# Mutating a nanobody against an Alteromonadaceae peroxiredoxin

The target was a protein from Alteromonadaceae belonging to the peroxiredoxins, a family of peroxide-reducing enzymes. The site spanned loops and helices, with a hydrophobic patch bordered by charged side chains.

Target sequence: MFNFKHAIVTTLMIFITACSSSGINKEQLLSASYSDVEAVNLKVGQQAPNFSLNNSANEKVSLTQILDKKHAMLVFYRGEWCPYCISNLESFESVLPELAKHNVQLVGISPDAVSTNKNTQRSFGQDYLFLSDSDLTVSQLFGIKRDEKIPHPAVFLIKQDGSIAWYHASKNIKVRPSGEQMLEVIKAKL

Starting nanobody (VHH, 120 residues): DVQLVESGGGLVQAGGSLGLSCAASGTIGIINRVGWYRQAPGKQREMVATSNLRGVADYADSAKGRFTISRDNAKNTVYLQMNSLKPEDTAVYYCNYVLFGEDGLPDDYWGQGTQVTVSS

Here is the predicted structure of the unmutated complex.
């Protein structure tokens, strides 16, 4: 009779970490903005739609307020329950000093409620800004709403003047620009 | 299929300690958030402690400073160390796992509960 409890221990060390969060080669990254999401209508050089969402302290923050101080890197993700999303957000930790040098605010946007984002904010620290798009209205404005529950993964790099500098949107939940890749984009496009 | 088994409940005198554990078995996948909830007779179930994917713990005010949640992902097990127990901690304790399902969405799983009774 096989004892399942003892056999499982080793198989669970599956790691979500790593390079699988990328799936994007450097030539693709820098040549042009990318989307396989048909509803994305936004173009490089276009003014990004404005929005106002609650941060993890339940305070309204608008895109305009962010852009008054810094360029914005909007990272749309499915929620803290998503290990690919969290691994991708983790990849930015090593490049935070460089983002600061380039005057870029990292903004995580998800359908997670404010109460969930309080914990996410604590886990990533104050250099991240987490905003709650619980009804997916902002995801819809950017053309990346998948359904009534979650967005497609996407990144929009927005200059302080409100213009879109670059974007990446993918139907594949595992394809996300890493922190190092976004630093390359920032250097090339801002 | 996923099954959660709580253990460690029992009877303890006020001021004592208990350690609860909750082992998950079956097709686990990736463990996202884990937590402990409790329900006393005649009351609604309430959160006691949670730990998110990055291990950040959140505690109910009634548990802060006395209870500690921890997790061992290699064993698919979550723990609740309860110290300085009070009679008002008497309840059925439930573990909760939020797992990343094969459909790419989160799935909530609950244990059957373990009784904790704290005598005065």

All structures and binding outcomes here were computational estimates, and none was measured. Numbering is sequential along each chain and follows no antibody scheme.

In the starting model, binder Ile30 and Asn32 in CDR1, Leu53 in CDR2, and Phe100 and Pro106 in CDR3 covered the patch formed by target Trp81, Pro83, Tyr84 and Ile86. Binder Arg33 paired with target Glu80, and binder Arg54 with Glu90 and Glu93. Each trial was made from, and compared with, the baseline, meaning the best design so far.

## Trial 1: N32Y + D58Y

N32Y + D58Y gave a large predicted loss. Binder Asn32 had rested on target Trp81 and hydrogen-bonded to the backbone of Glu80 and Trp81, while Asp58 in CDR2 lay against target Asn119. The variant could not be placed reliably. Tyrosine may have been too bulky so near the target backbone, although neither mutation was tested alone.

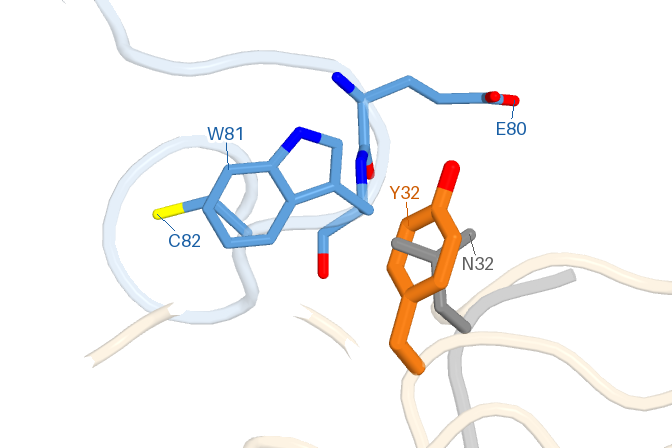
N32Y beside target Glu80, Trp81 and Cys82, with the old side chain gray, the new one orange and target residues blue. Dashes in these pictures mark polar contacts in a single prediction; the text follows the consensus of the predictions, so the two can differ.

## Trial 2: G29T + R33K + G104A

G29T + R33K + G104A was predicted to be neutral and was not kept. Binder position 29 made no lasting contact either way, and Ala104 preserved glycine's backbone hydrogen bond to target Arg78. Lys33 only grazed target Glu80, where arginine had formed a salt bridge, but binder Asn52 now packed there, perhaps compensating.

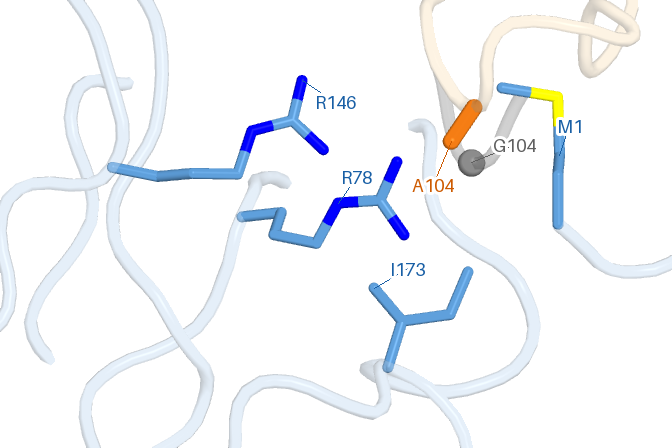
G104A with target Arg78, Arg146 and Ile173.

## Trial 3: G26V + N32K

G26V + N32K ranked far lower. Gly26 in CDR1 had no stable contact to lose, whereas binder Asn32 had bonded to the target backbone. No dependable binding geometry emerged. A long, charged lysine plausibly fitted poorly beside target Trp81, though replacing glycine could also have strained the binder's loop.

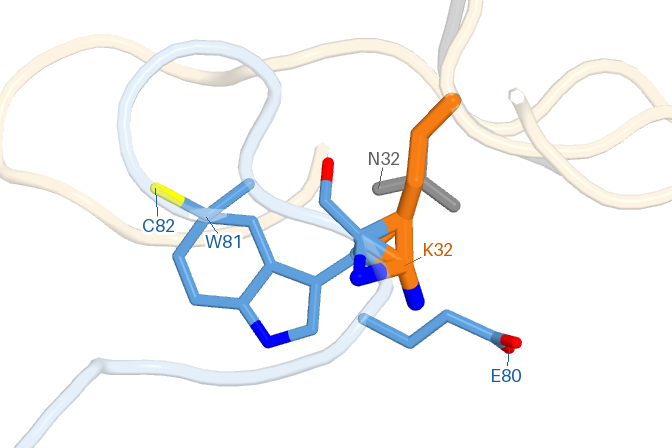
N32K near target Glu80, Trp81 and Cys82.

## Trial 4: I30F + D58N + F100L

I30F + D58N + F100L was predicted to impair binding. Binder Ile30 had touched target Pro83, Asp58 had met Asn119, and Phe100 had spanned Trp81, Pro83 and Tyr84. The new arrangement was uncertain. Leucine lacks the flat face that suits aromatic and proline rings, which offered one possible explanation.

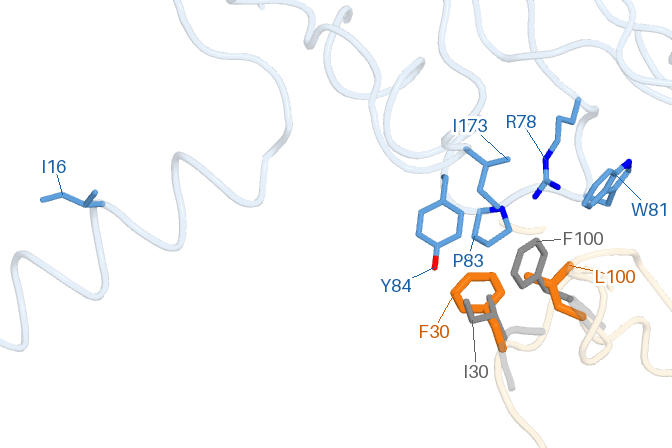
F100L and I30F with target residues including Trp81, Pro83 and Tyr84.

## Trial 5: L53Y + D58T + P106S

L53Y + D58T + P106S was predicted to be strongly deleterious. The mutations altered the binder residues lying on target Pro83 and Ile86, on Asn119, and on Trp81, respectively, and left no trustworthy model of the complex. Crowding by tyrosine or poorer hydrophobic cover from serine could each have contributed.

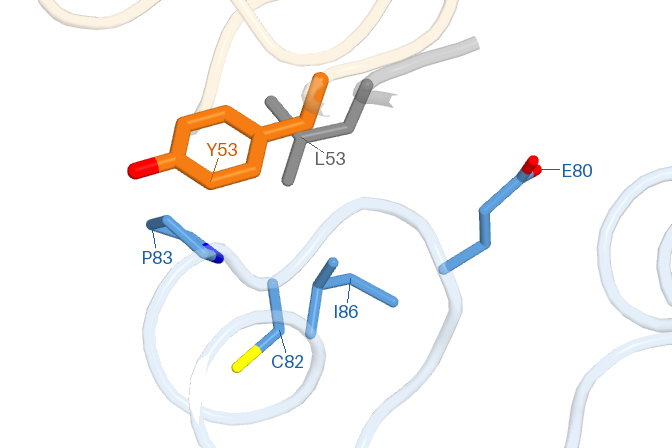
L53Y with target Glu80, Cys82, Pro83 and Ile86.

## Trial 6: G104V + L105F

With G104V + L105F, the nanobody was predicted to bind worse. In CDR3, the Gly104 backbone had bonded to target Arg78, and Leu105 had brushed Trp81, Arg146 and Ile150. The variant's contacts could not be assigned. Since alanine had been tolerated at 104, I suspected valine's branching or phenylalanine's bulk more than a strict need for glycine.

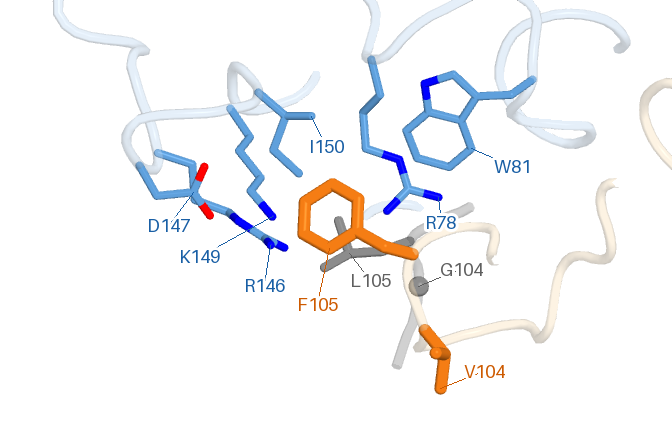
L105F and G104V amid target Arg78, Trp81, Arg146, Lys149 and Ile150.

## Trial 7: L53I + F100R + G104V

A large predicted loss followed L53I + F100R + G104V, and the binder found no convincing orientation. Arginine put a charge where binder Phe100 had covered the hydrophobic patch, probably a poor match. However, the packing of Leu53 on target Pro83 and Ile86 was also at stake, as was the bond from Gly104 to target Arg78.

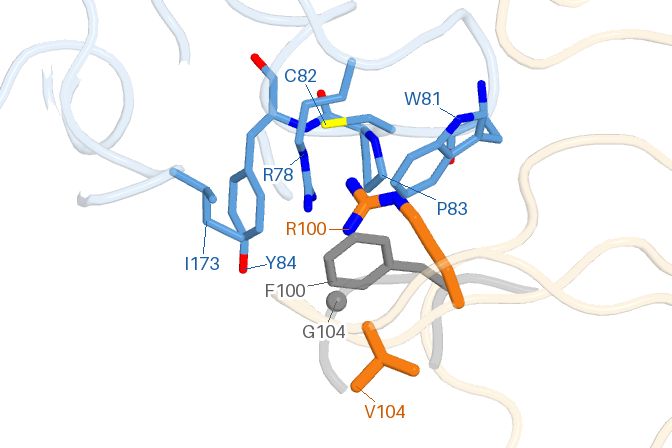
F100R and G104V laid onto the earlier design's pose, with target Arg78, Trp81, Pro83 and Tyr84.

## Trial 8: G26D + P106D

G26D + P106D ranked far lower, leaving the starting design as the baseline. Binder Gly26 had made no persistent contact, but Pro106 had leaned on target Trp81. With the new complex unresolved, I could only infer that aspartate suited the indole ring poorly or that CDR3 missed proline's rigidity.

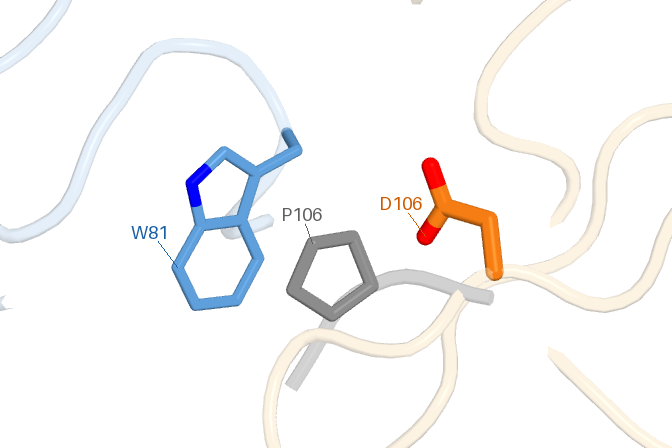
P106D beside target Trp81.

## Trial 9: A57T + G101E

A57T + G101E was predicted to improve binding and became the baseline. Thr57 in CDR2 kept the backbone hydrogen bond to target Arg122. Glu101 in CDR3 lightly touched target Arg78 and Trp81, where glycine had made no regular contact.

The pose shifted as well. Binder Phe100 added packing on target Cys82, the Glu102 backbone bonded to Arg78, and Arg54 exchanged packing on Ser123 for a hydrogen bond. The benefit therefore seemed indirect, and could not be assigned to either mutation.

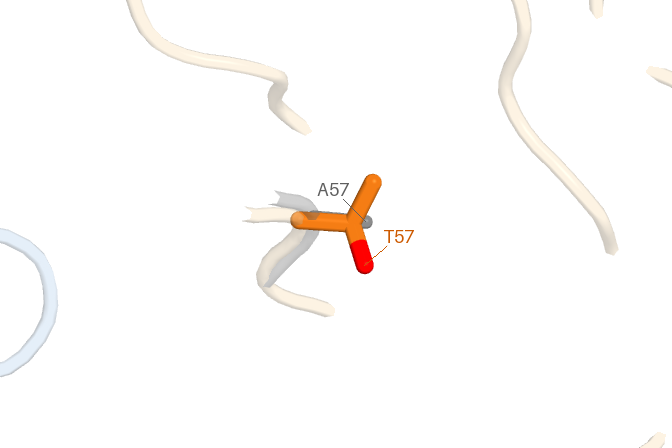
A57T, with the old binder laid onto the new pose and no target residue near enough to draw.

## Trial 10: I30E + P106I

I30E + P106I produced a predicted loss. Both replacements still packed on the same target partners, Pro83 and Trp81 respectively. Elsewhere, binder Asp103 lost its backbone hydrogen bond to target Arg146, and Leu105 left target Lys149. Proline may have held that stretch of CDR3 in shape, while a carboxylate against Pro83 may have carried its own cost.

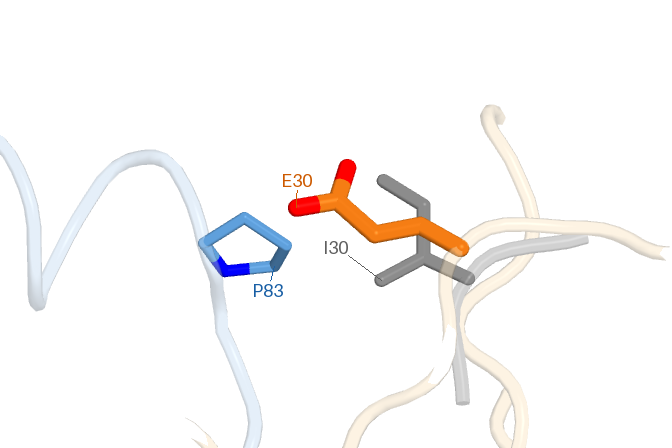
I30E beside target Pro83.

## Trial 11: E102L + G104S

E102L + G104S ranked lower than the baseline. Binder Leu102 retained the backbone bond to target Arg78 and packed on Tyr84, Ile173 and Lys174, but gave up glutamate's salt bridge to Lys174. Ser104, like glycine in this baseline, only skimmed the target. The added packing apparently did not repay the lost charge pair, though serine could have contributed.

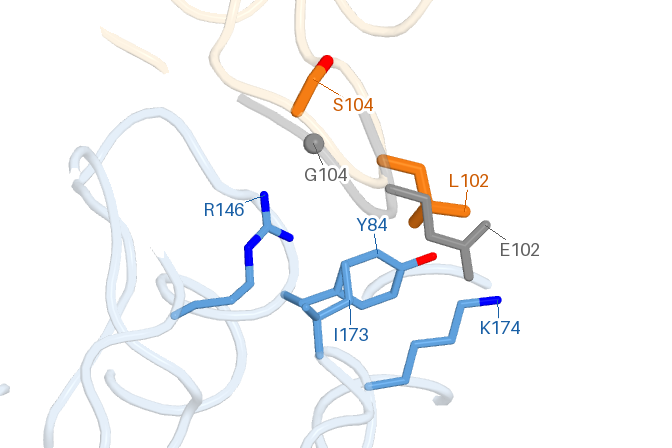
E102L and G104S with target Tyr84, Arg146, Ile173 and Lys174.

## Trial 12: R54Y + G104D + L105Y

The R54Y + G104D + L105Y variant was predicted to bind far worse. Binder Arg54 had bridged to target Glu90 and Glu93, bonded to Ser123 and packed on Ile86 and Phe124. Binder Gly104 had made only glancing contacts, and Leu105 had rested on target Lys149. No credible placement remained. Tyrosine cannot form those salt bridges, making R54Y my leading but unproven suspect.

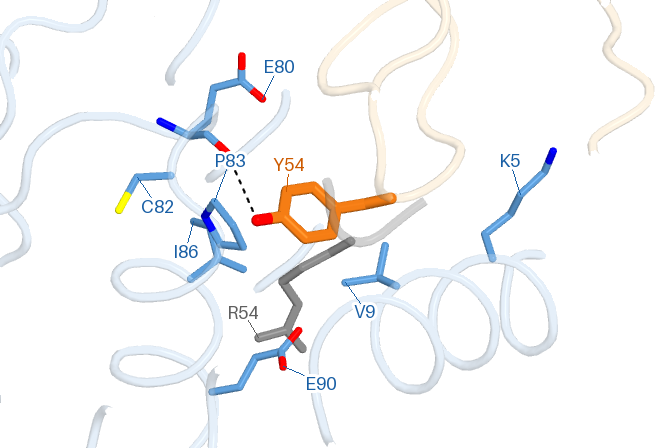
R54Y with target residues including Pro83, Ile86 and Glu90.

## Trial 13: T57V + E101D + P106L

T57V + E101D + P106L was predicted to impair binding severely. Previously, the binder's Thr57 backbone had bonded to target Arg122, Glu101 had grazed Arg78 and Trp81, and Pro106 had packed on Trp81. The new model was too uncertain to explain the drop, although a change at Pro106 again accompanied a loss.

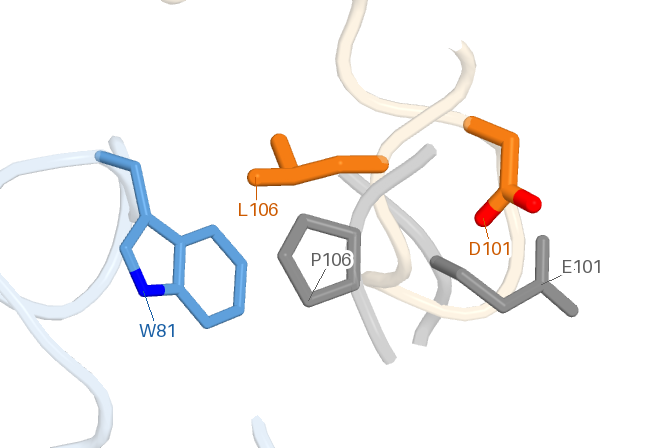
P106L and E101D with target Trp81.

## Trial 14: N32T + T57A + D108E

N32T + T57A + D108E gave a large predicted gain, and all were carried forward. Binder Thr32 stayed on target Trp81 without asparagine's hydrogen bond to its backbone. The restored Ala57 kept the bond to target Arg122, and position 108 in CDR3 still had no consistent contact.

At target Glu80, binder Arg33 lost its salt bridge while Asn52 gained a hydrogen bond and packing. Compact threonine may have let this region settle where tyrosine and lysine could not, but it was not tested alone, and the contacts did not fully explain so large a gain.

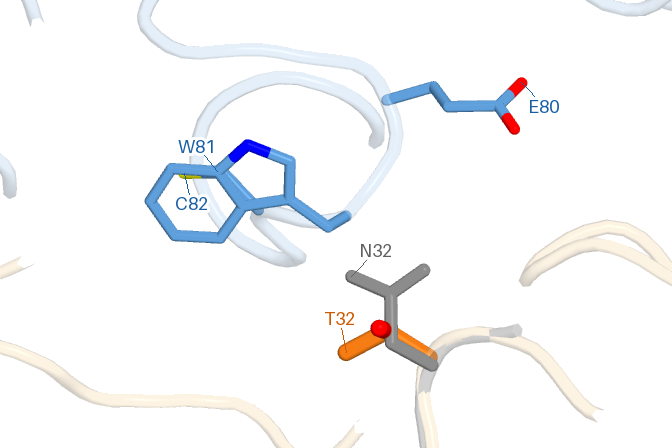
N32T beside target Glu80, Trp81 and Cys82.

## Trial 15: A57L + L105P

A57L + L105P was predicted to be beneficial and was kept. Binder Leu57 maintained the hydrogen bond to target Arg122, as a backbone interaction allows. At binder position 105, leucine had packed on target Lys149, whereas proline packed on Ile150. A more hydrophobic partner and a stiffer CDR3 may have helped, though the two mutations were not separated.

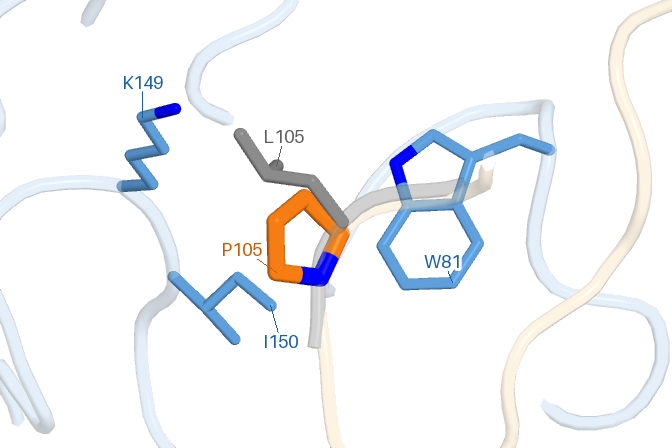
L105P with target Trp81, Lys149 and Ile150.

## The resulting design: N32T + A57L + G101E + L105P + D108E

The design from trial 15 was the best overall, ranking far higher than the start with a confidently predicted interface.

Final sequence: DVQLVESGGGLVQAGGSLGLSCAASGTIGIITRVGWYRQAPGKQREMVATSNLRGVLDYADSAKGRFTISRDNAKNTVYLQMNSLKPEDTAVYYCNYVLFEEDGPPDEYWGQGTQVTVSS

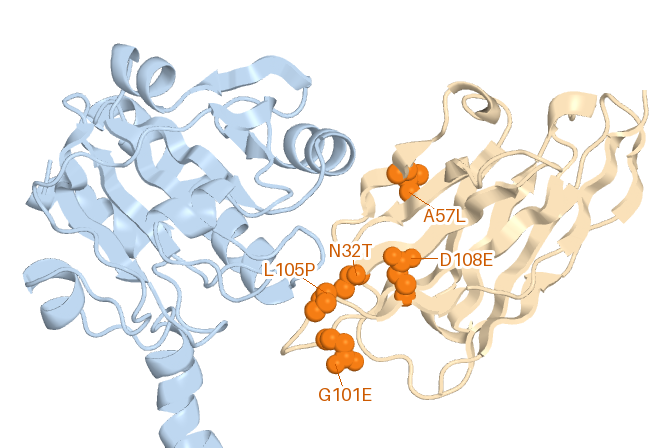
The whole final complex, with the target pale blue, the binder pale orange and side chains that differ from the start as orange spheres.

## What this target wanted from a binder

The predictions favored nonpolar cover over target Trp81, Cys82, Pro83, Tyr84 and Ile86. On the binder, that meant an aromatic ring at 100, aliphatic side chains at 30 and 53, a compact residue such as threonine at 32, and proline at 106, with Pro105 extending the cover to target Ile150.

Around that patch, they favored complementary charges: binder Arg54 against target Glu90 and Glu93, and binder Glu102 against Lys174. The binder's polar Asn52 and Asp58 bonded to Glu80 and Asn119, respectively, while its backbone at 57, 102 and 103 engaged target Arg122, Arg78 and Arg146. Position 57 accepted several side chains, and the Arg33 salt bridge appeared dispensable.

The predictions disfavored variants with long or bulky residues at 32, or with Arg54, Phe100, Glu102 or Pro106 replaced. Because mutations always came in groups, each preference remained an inference, with the most repeated support for keeping Pro106.